The target is the protein-export chaperone SecB from Clostridium.

Target sequence: MSSTSIDKKIYSNLIDGLKIQNIYLNDLKLTNVNREIKGNSLSVKLDCKLDKIRNIKEKDGILEVFPNFSIQAFSDEDVLQVAFNIDIQFYIRYNIKNLADFEKIYIDTFINQNIPLNIWPYLREIISSLSTRIGFPALVIDPFTIKR

Starting minibinder sequence: NEIDLEDFFELFEKVKDVIEEFMSRGAKKIKVSARKDENGRWKITVKGTYEENGEEEEEEVEVDSDVAMSGFIAQILMMATSMYPGVSAYLHLN

Here is the predicted structure of the unmutated complex.
């Protein structure tokens, strides 16, 4: 089964009826700060693990999720030499018009493909600010906007 | 820094296709890396690692893009790790 087994028109209807009610920071860990690394030559290992547990109140059109993001900064020359780790969990509350009408595959597709896009501005800012607070240069990853 | 959403998902679909091909062929490890080339364009490399006859063998596929923005690439990488939990993803900023 391919990722194109969903009806794009139905998926577009889900997105059209979507509102983000809340995006909150739920948990944050900064660990493994390595003071021996002197560098402006950091790169990142990225990981996005979406929580399989979700709270769905279909009659109210509410979807709550807890996505997890993990960022590991390391030297470009030695990926085993970690500079620091940041682990972030968000809480997101969506209101989705006619939520009960969508099959599970559309909800799963939304979660896997759209949630990272919704979170990006917040994640970007947190990573940059934490990097400088612990004495490293800001990890600057370019912003972008979505054109419709 | 504007991105056409269709172009974004098109690039992601190319990355997905490569990952799924490696998975269908029994790769033990899949690594997605992104690095800027000499012309400032981001290149995405997907590596599959196999074990045959007690030896590890690697194959890789390069997915080209015209994207100059690391944020675009970071999103592609994060979505890949979200859809395929066994995949590791690396963004080389230098």
């Amino acid at each position: 089964m391919s990722s194109t087994s969903i009806d794009k028109k139905i998926y577009s209807n889900l997105i059209d009826g979507l509102k983000i009610q809340n995006i909150y920071l739920n948990d944050l860990k900064l660990t493994n700060v390595n003071r021996e690394i002197k560098g402006n030559s950091l790169s990142v290992k990225l990981d996005c693990k979406l929580d399989k547990i979700r709270n769905i109140k279909e009659k109210d059109g509410i979807l709550e999720v807890f996505p997890n993001f993990s960022i590991q900064a390391f030297s470009d020359e030695d990926v085993l030499q970690v500079a620091f780790n940041i682990d972030i969990q968000f809480y997101i509350r969506y209101n989705i018009k006619n939520l009960a009408d969508f099959e599970k595959i559309y909800i799963d597709t939304f979660i896997n493909q759209n949630i990272p896009l919704n979170i990006w501005p917040y994640l970007r800012e947190i990573i940059s600010s934490l990097s400088t607070r612990i004495g490293f240069p800001a990890l600057v990853i370019d912003p972008f906007t979505i054109k419709r | 820094n504007e991105i056409d959403l269709e172009d974004f998902f098109e690039l992601f679909e190319k990355v997905k296709d490569v990952i799924e091909e490696f998975m269908s062929r029994g790769a033990k490890k899949i690594k997605v890396s992104a690095r800027k080339d000499e012309n400032g364009r981001w290149k995405i490399t997907v590596k599959g690692t196999y074990e045959e006859n007690g030896e590890e063998e690697e194959e890789e596929v390069e997915v080209d893009s015209d994207v100059a923005m690391s944020g675009f690439i970071a999103q592609i990488l994060m979505m890949a790790t979200s859809m395929y939990p066994g995949v590791s993803a690396y963004l080389h900023l230098n």

All structures and binding effects described here are computed rather than measured, and may be mistaken.

The binder with Y90F is predicted to underperform the parent sequence, here the starting design, and the change is dropped. Either ring at this strand position lies against target Lys45 and Phe74, but with phenylalanine, binder His92 loses its contact with Phe74. The tyrosine hydroxyl has no evident partner on the target, so its contribution may be indirect.

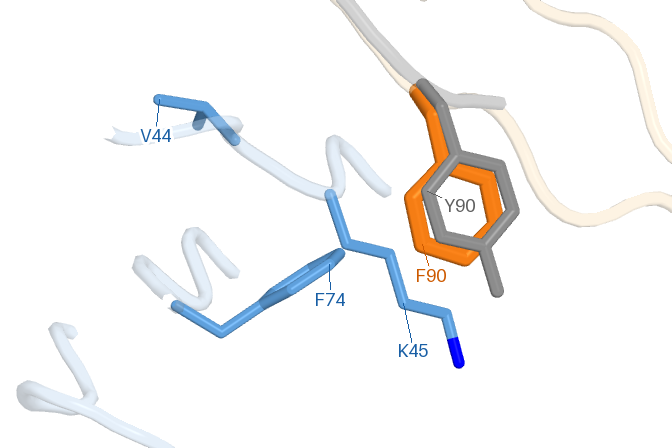
Y90F beside target Val44, Lys45 and Phe74, with the old side chain in gray, the new one in orange and target residues in blue. Throughout, dashed lines are the polar contacts of just the one model drawn; the text follows the consensus of the predictions, so the two can differ.

Should V67I and S82A be made, recognition of the target is expected to continue essentially unaltered, so neither is kept. Binder loop residue 67 makes no lasting target contact in either form. In the binder's second helix, Ala82 retains the backbone hydrogen bond and packing with target Cys48, but gives up the serine's contact with Leu50 and hydrogen bond to Asn112. Binder Lys16 also loses its bond to target Ser3, suggesting that these polar contacts are dispensable.

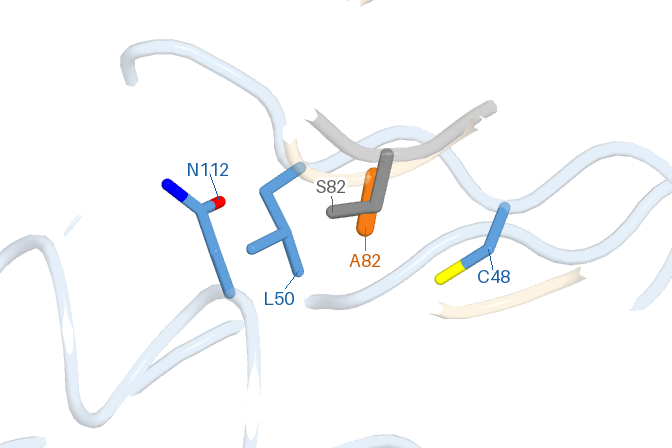
S82A with target Cys48, Leu50 and Asn112.

For the variant with F72M and P85L, predicted binding is far weaker, and the parent sequence stands. Binder Phe72 only grazes target Phe144, and Met72 finds no stable partner. Binder Pro85 brushes target Lys49, whereas Leu85 meets Tyr122 in a different binding pose. Replacing a rigid loop proline with a hydrophobic side chain may encourage this rearrangement, although the two changes cannot be separated.

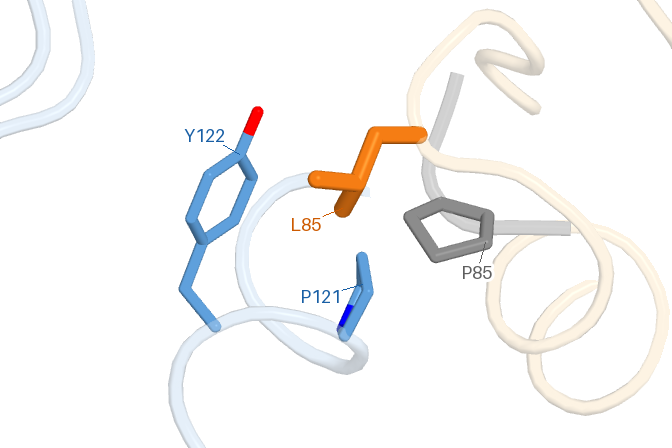
P85L near target Pro121 and Tyr122, with the parent binder superposed on the new pose.

For binding to the target, H92S with N94D is computed to be very harmful, and both are discarded. Binder His92 rests against target Ser43 and Phe74, while Asn94 contacts target Ser41 and hydrogen-bonds to the Leu42 backbone. Ser92 makes only glancing contacts and Asp94 none that persist. The contact of binder Leu91 with target Ile141 and a bond from binder Ser70 to target Asp142 also disappear, so loosening the binder's C-terminus may disturb the wider interface.

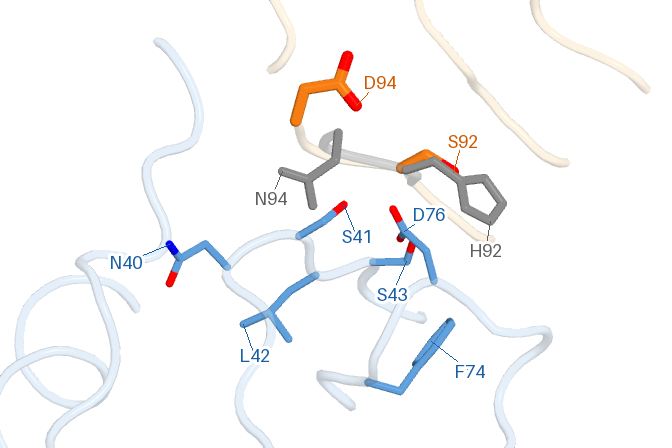
H92S and N94D with target Ser41, Leu42, Ser43, Phe74 and Asp76.

The binder with M78L is predicted to outbind the parent sequence and takes its place. From the second helix, Met78 reaches a hydrophobic patch formed by target Leu46, Cys48, Phe69, Trp120 and Leu123. Leu78 keeps Leu46, Phe69 and Trp120, so added contact does not explain the gain. The branched, less flexible leucine may simply cost less to hold in position.

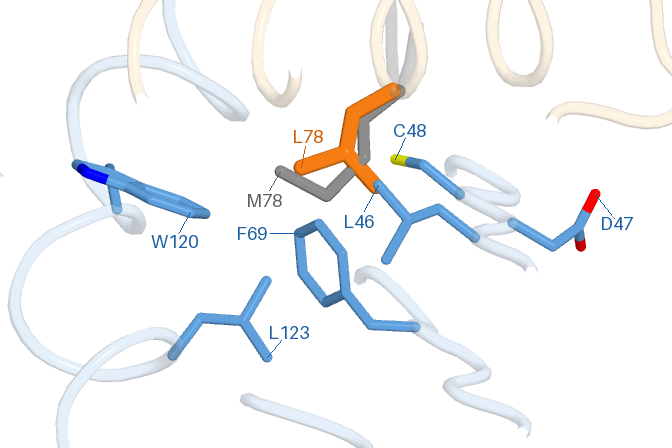
M78L among target Leu46, Cys48, Phe69, Trp120 and Leu123.

Should L5E be made, modelled recognition stays about the same, and the change is not adopted. Like the leucine, binder Glu5 contacts target Ile146, and it adds a salt bridge to Arg148 and a backbone hydrogen bond with Lys147. Binder Gln75, meanwhile, loses its bond to the target Pro116 backbone. A charge pair at the very end of the target chain may gain little over interaction with water.

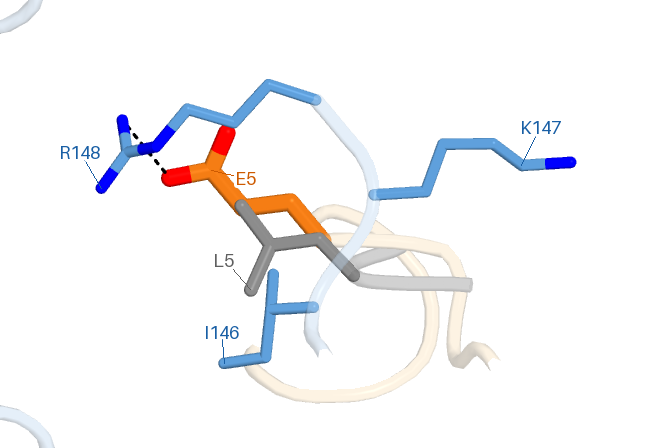
L5E with target Ile146, Lys147 and Arg148.

For the variant combining N1S and L5E, the interface is predicted to bind worse, and neither change is retained. Binder Ser1 preserves the backbone bond with target Thr145, and Glu5 again pairs with target Arg148. At the binder's other end, His92, Leu93 and Asn94 lose interactions with target Phe74, Ser43 and Asp76, respectively. Since L5E alone is about neutral, the loss points to N1S or the combination, though the contacts at position 1 do not explain it.

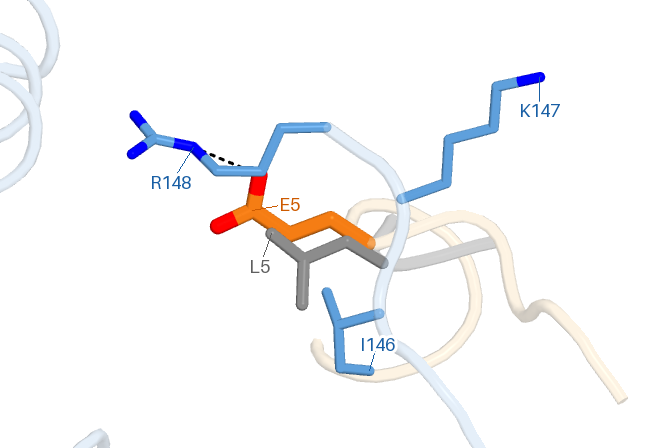
L5E in the variant also carrying N1S, with target Ile146, Lys147 and Arg148.

For predicted binding, D4Y with T81M is severely detrimental, and the parent sequence is unchanged. Binder Asp4 scarcely reaches target Lys147, while Thr81 lies against target Asp47 and hydrogen-bonds to the Cys48 backbone. Methionine lacks the hydroxyl for that bond. However, the variant cannot be placed reliably on the target, so the cause remains uncertain.

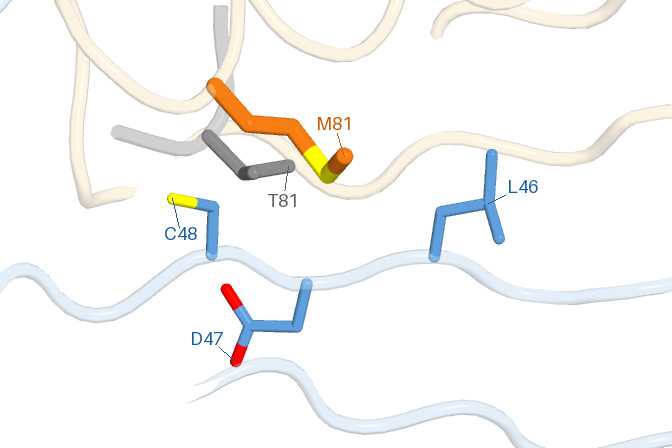
T81M with target Leu46, Asp47 and Cys48.

The binder with I3V is expected to roughly match the parent sequence, which keeps its isoleucine. Both residues touch target Phe144 and form backbone hydrogen bonds with Thr145 and Lys147, and valine also meets Ile146. Either β-branched hydrophobic residue appears to suit this strand pairing.

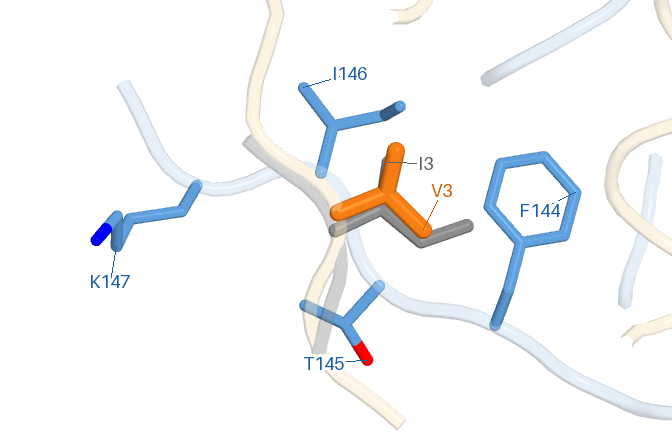
I3V alongside target Phe144, Thr145, Ile146 and Lys147.

Should S70G and G71A be made, recognition is predicted to deteriorate, so the pair is set aside. At the start of the binder's second helix, Ser70 hydrogen-bonds to both the backbone and side chain of target Asp142, and Gly71 adds a backbone bond. The variant loses this network, with Gly70 only skimming target Ile141 and Ala71 leaning on Pro143 and Phe144. The new nonpolar contact apparently does not make up for the lost bonds.

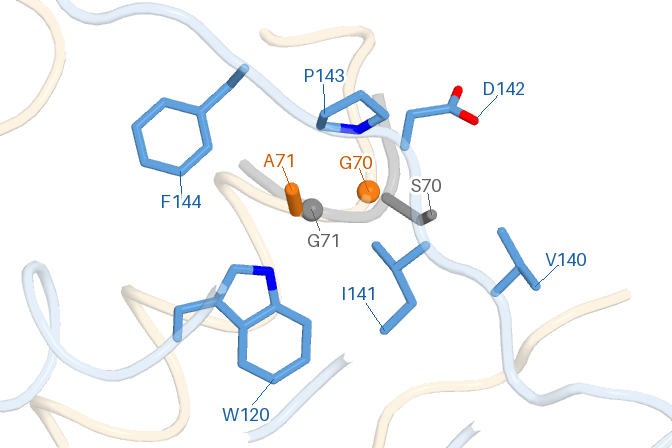
S70G and G71A with target Trp120, Ile141, Asp142, Pro143 and Phe144.

For the variant with M79L and N94S, the modelled interface binds less well, and both changes are dropped. Binder Met79 spans target Gln113 and Pro116, whereas Leu79 reaches only Gln113. Binder Ser94 loses the asparagine's hydrogen bonds to the target Leu42 backbone and Asp76. Shorter reach at either position could account for the result.

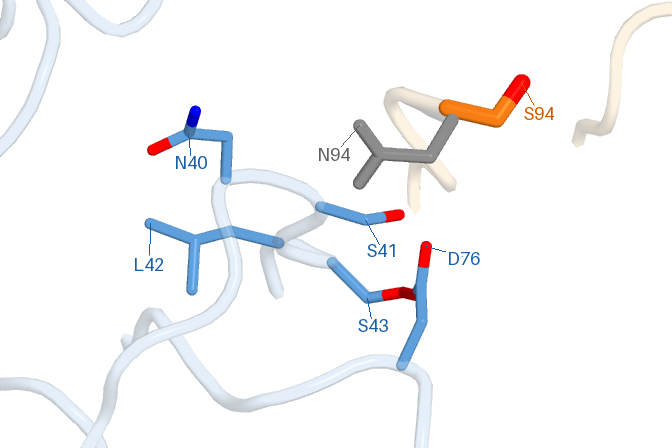
N94S with target Ser41, Leu42, Ser43 and Asp76.

For binding to the target, V87K is predicted to be highly damaging and is not kept. Binder Val87 sits in a loop with only marginal contact to target Asp47, and the lysine variant yields no dependable arrangement of the complex. So slight a contact does not explain the loss, and the valine may instead support the binder's own fold.

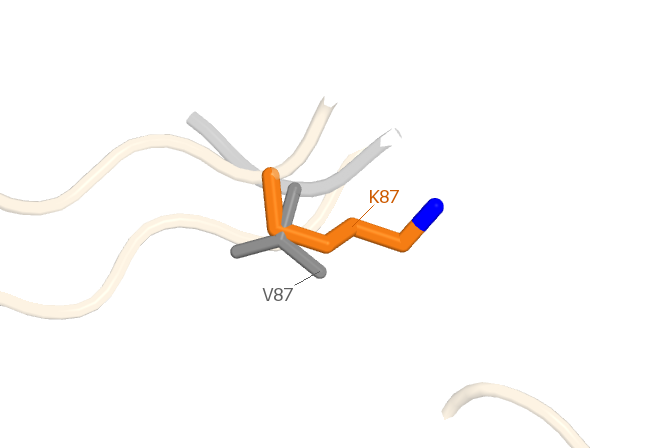
V87K, with no target residue near enough to be drawn.

The binder with F72A and S82A is computed to outbind the parent sequence, and both changes are carried forward. Binder Ala72 sits against target Phe144, which the larger phenylalanine only grazes. Ala82 keeps the backbone bond with target Cys48 and adds contact with Leu50, while binder Leu5 regains a backbone bond with target Lys147. Smaller side chains may let the helix seat more closely. The neutral result for S82A with V67I suggests a role for F72A, but no variant isolates it.

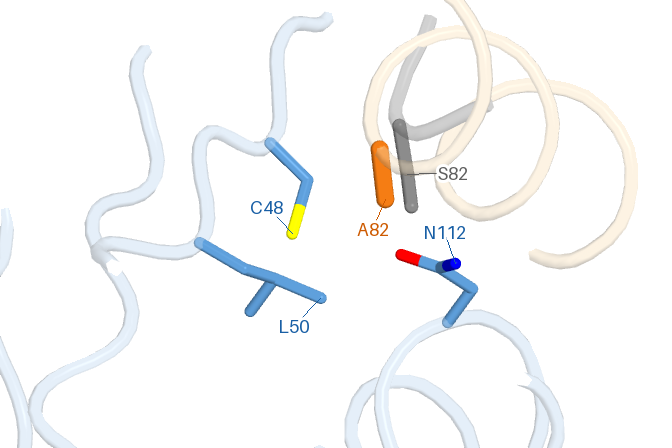
S82A in the variant also carrying F72A, with target Cys48, Leu50 and Asn112.

Should Q75V and M79Q be made, recognition is expected to improve, and the pair joins the parent sequence. Binder Val75 gives up the glutamine's hydrogen bond to the target Leu117 backbone, but keeps the packing with Leu117, Trp120 and Phe144 and adds Pro116. Binder Gln79 preserves the methionine's contacts with target Gln113 and Pro116 and gains a bond to the Gln113 backbone. Together, the changes plausibly match the helix to the surface, placing a nonpolar residue in the hydrophobic patch and an amide at its edge.

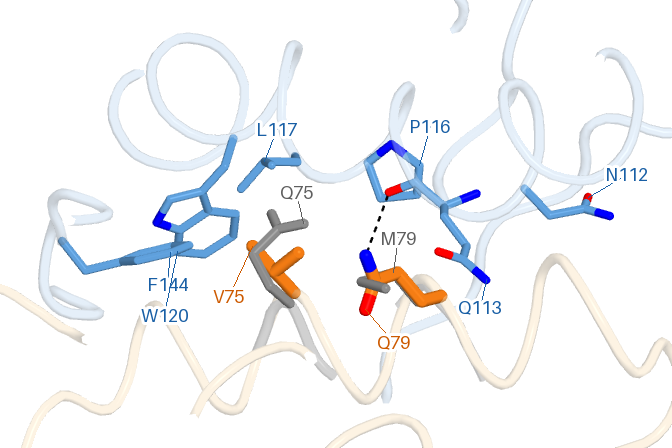
Q75V and M79Q with target Gln113, Pro116, Leu117, Trp120 and Phe144.

For the variant with F12L and L78M, the interface is predicted to bind much as before, and the parent sequence stands. Binder residue 12 touches target Gln113 in either form. Binder Met78 gains target Leu123 but loses Asp47 and Pro116, keeping the rest of the patch. The earlier advantage of leucine may therefore depend on the surrounding sequence, or be offset here by F12L.

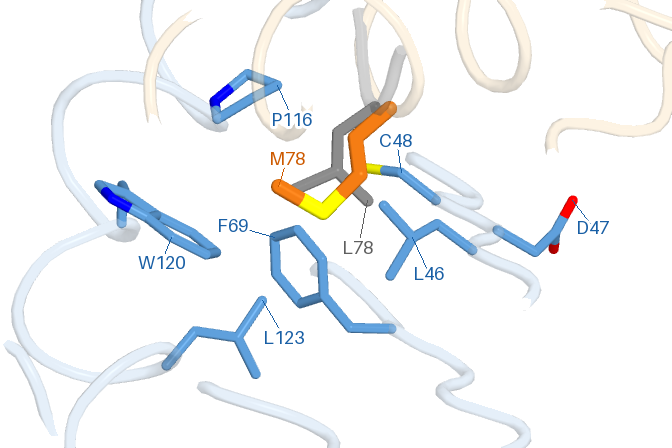
L78M among target Leu46, Asp47, Cys48, Phe69, Pro116, Trp120 and Leu123.

For modelled binding, A89W with N94Q is strongly unfavorable, and neither is adopted. Binder Trp89 keeps the alanine's backbone bond with target Leu46 but gains no packing for its bulk, and binder Leu77 loses contact with that same residue. Binder Gln94 loses the bonds to target Leu42 and Asp76 and hardly reaches Ser41. Crowding at position 89, an overlong amide at 94, or both may be responsible.

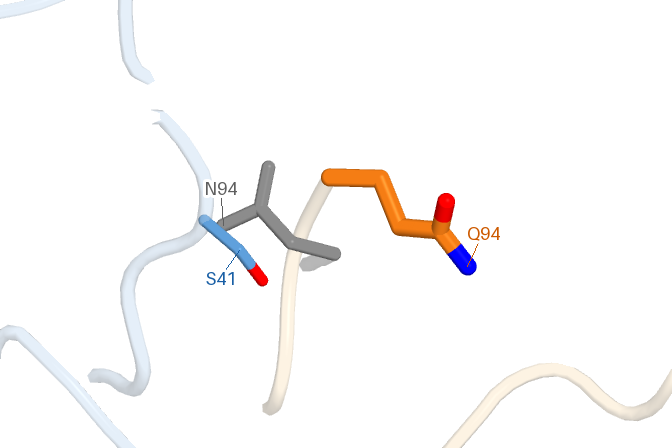
N94Q near target Ser41, with the parent binder superposed on the new pose.

The binder with I3R and A89M is predicted to fall far short of the parent sequence and is discarded. Binder Arg3 loses the isoleucine's packing with target Phe144 and Ile146 and its backbone bonds with Thr145 and Lys147. The neighboring binder residues Asn1 and Leu5 lose their backbone bonds too, suggesting that a long, charged side chain unpairs this strand. Binder Met89 retains its bond with target Leu46, but may also contribute to the loss.

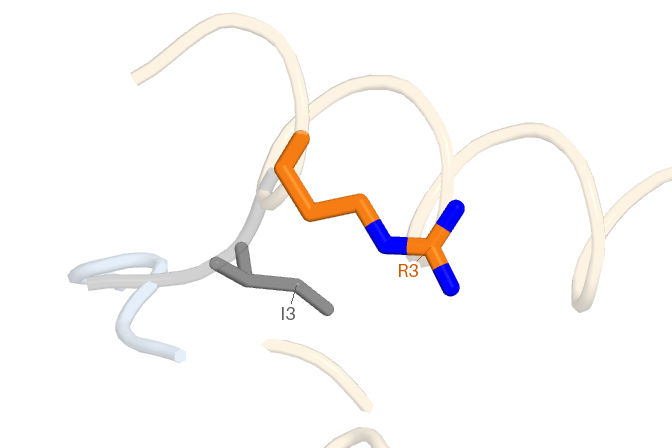
I3R, with the parent binder superposed on the new pose and no target residue near enough to be drawn.

The best design overall carries F72A, Q75V, M78L, M79Q and S82A. It is predicted to bind far better than the starting design, and its interface is modelled with confidence.

Final sequence: NEIDLEDFFELFEKVKDVIEEFMSRGAKKIKVSARKDENGRWKITVKGTYEENGEEEEEEVEVDSDVAMSGAIAVILLQATAMYPGVSAYLHLN

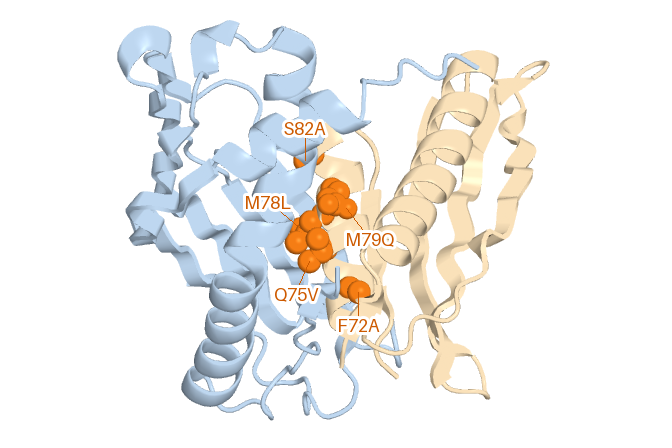
The final complex, with the target in pale blue, the binder in pale orange and the side chains that differ from the start as orange spheres.

The predictions favor a binder that lays a helix across the target's hydrophobic surface around Leu46, Phe69, Leu117, Trp120 and Phe144, and pairs with a target strand at each terminus. On the binder helix, they favor compact nonpolar residues at 75 and 78, with methionine tolerated at 78. They also favor small residues at 72 and 82, and a glutamine at 79 that reaches the target Gln113 backbone, although positions 72, 75, 79 and 82 are judged only from paired changes. Binder Ser70 and Gly71 appear worth preserving for their bonds to target Asp142, as does Thr81 for its bond to target Cys48.

At the binder's termini, the predictions favor Asn1, a β-branched hydrophobic residue at 3, Tyr90 and His92 against target Phe74, and Asn94 bridging target Leu42 and Asp76. They disfavor lysine at binder position 87 and, on the evidence of paired changes, arginine at 3, loss of Pro85, bulk at 89 and replacement of Asn94. An added salt bridge to target Arg148 brings no predicted benefit.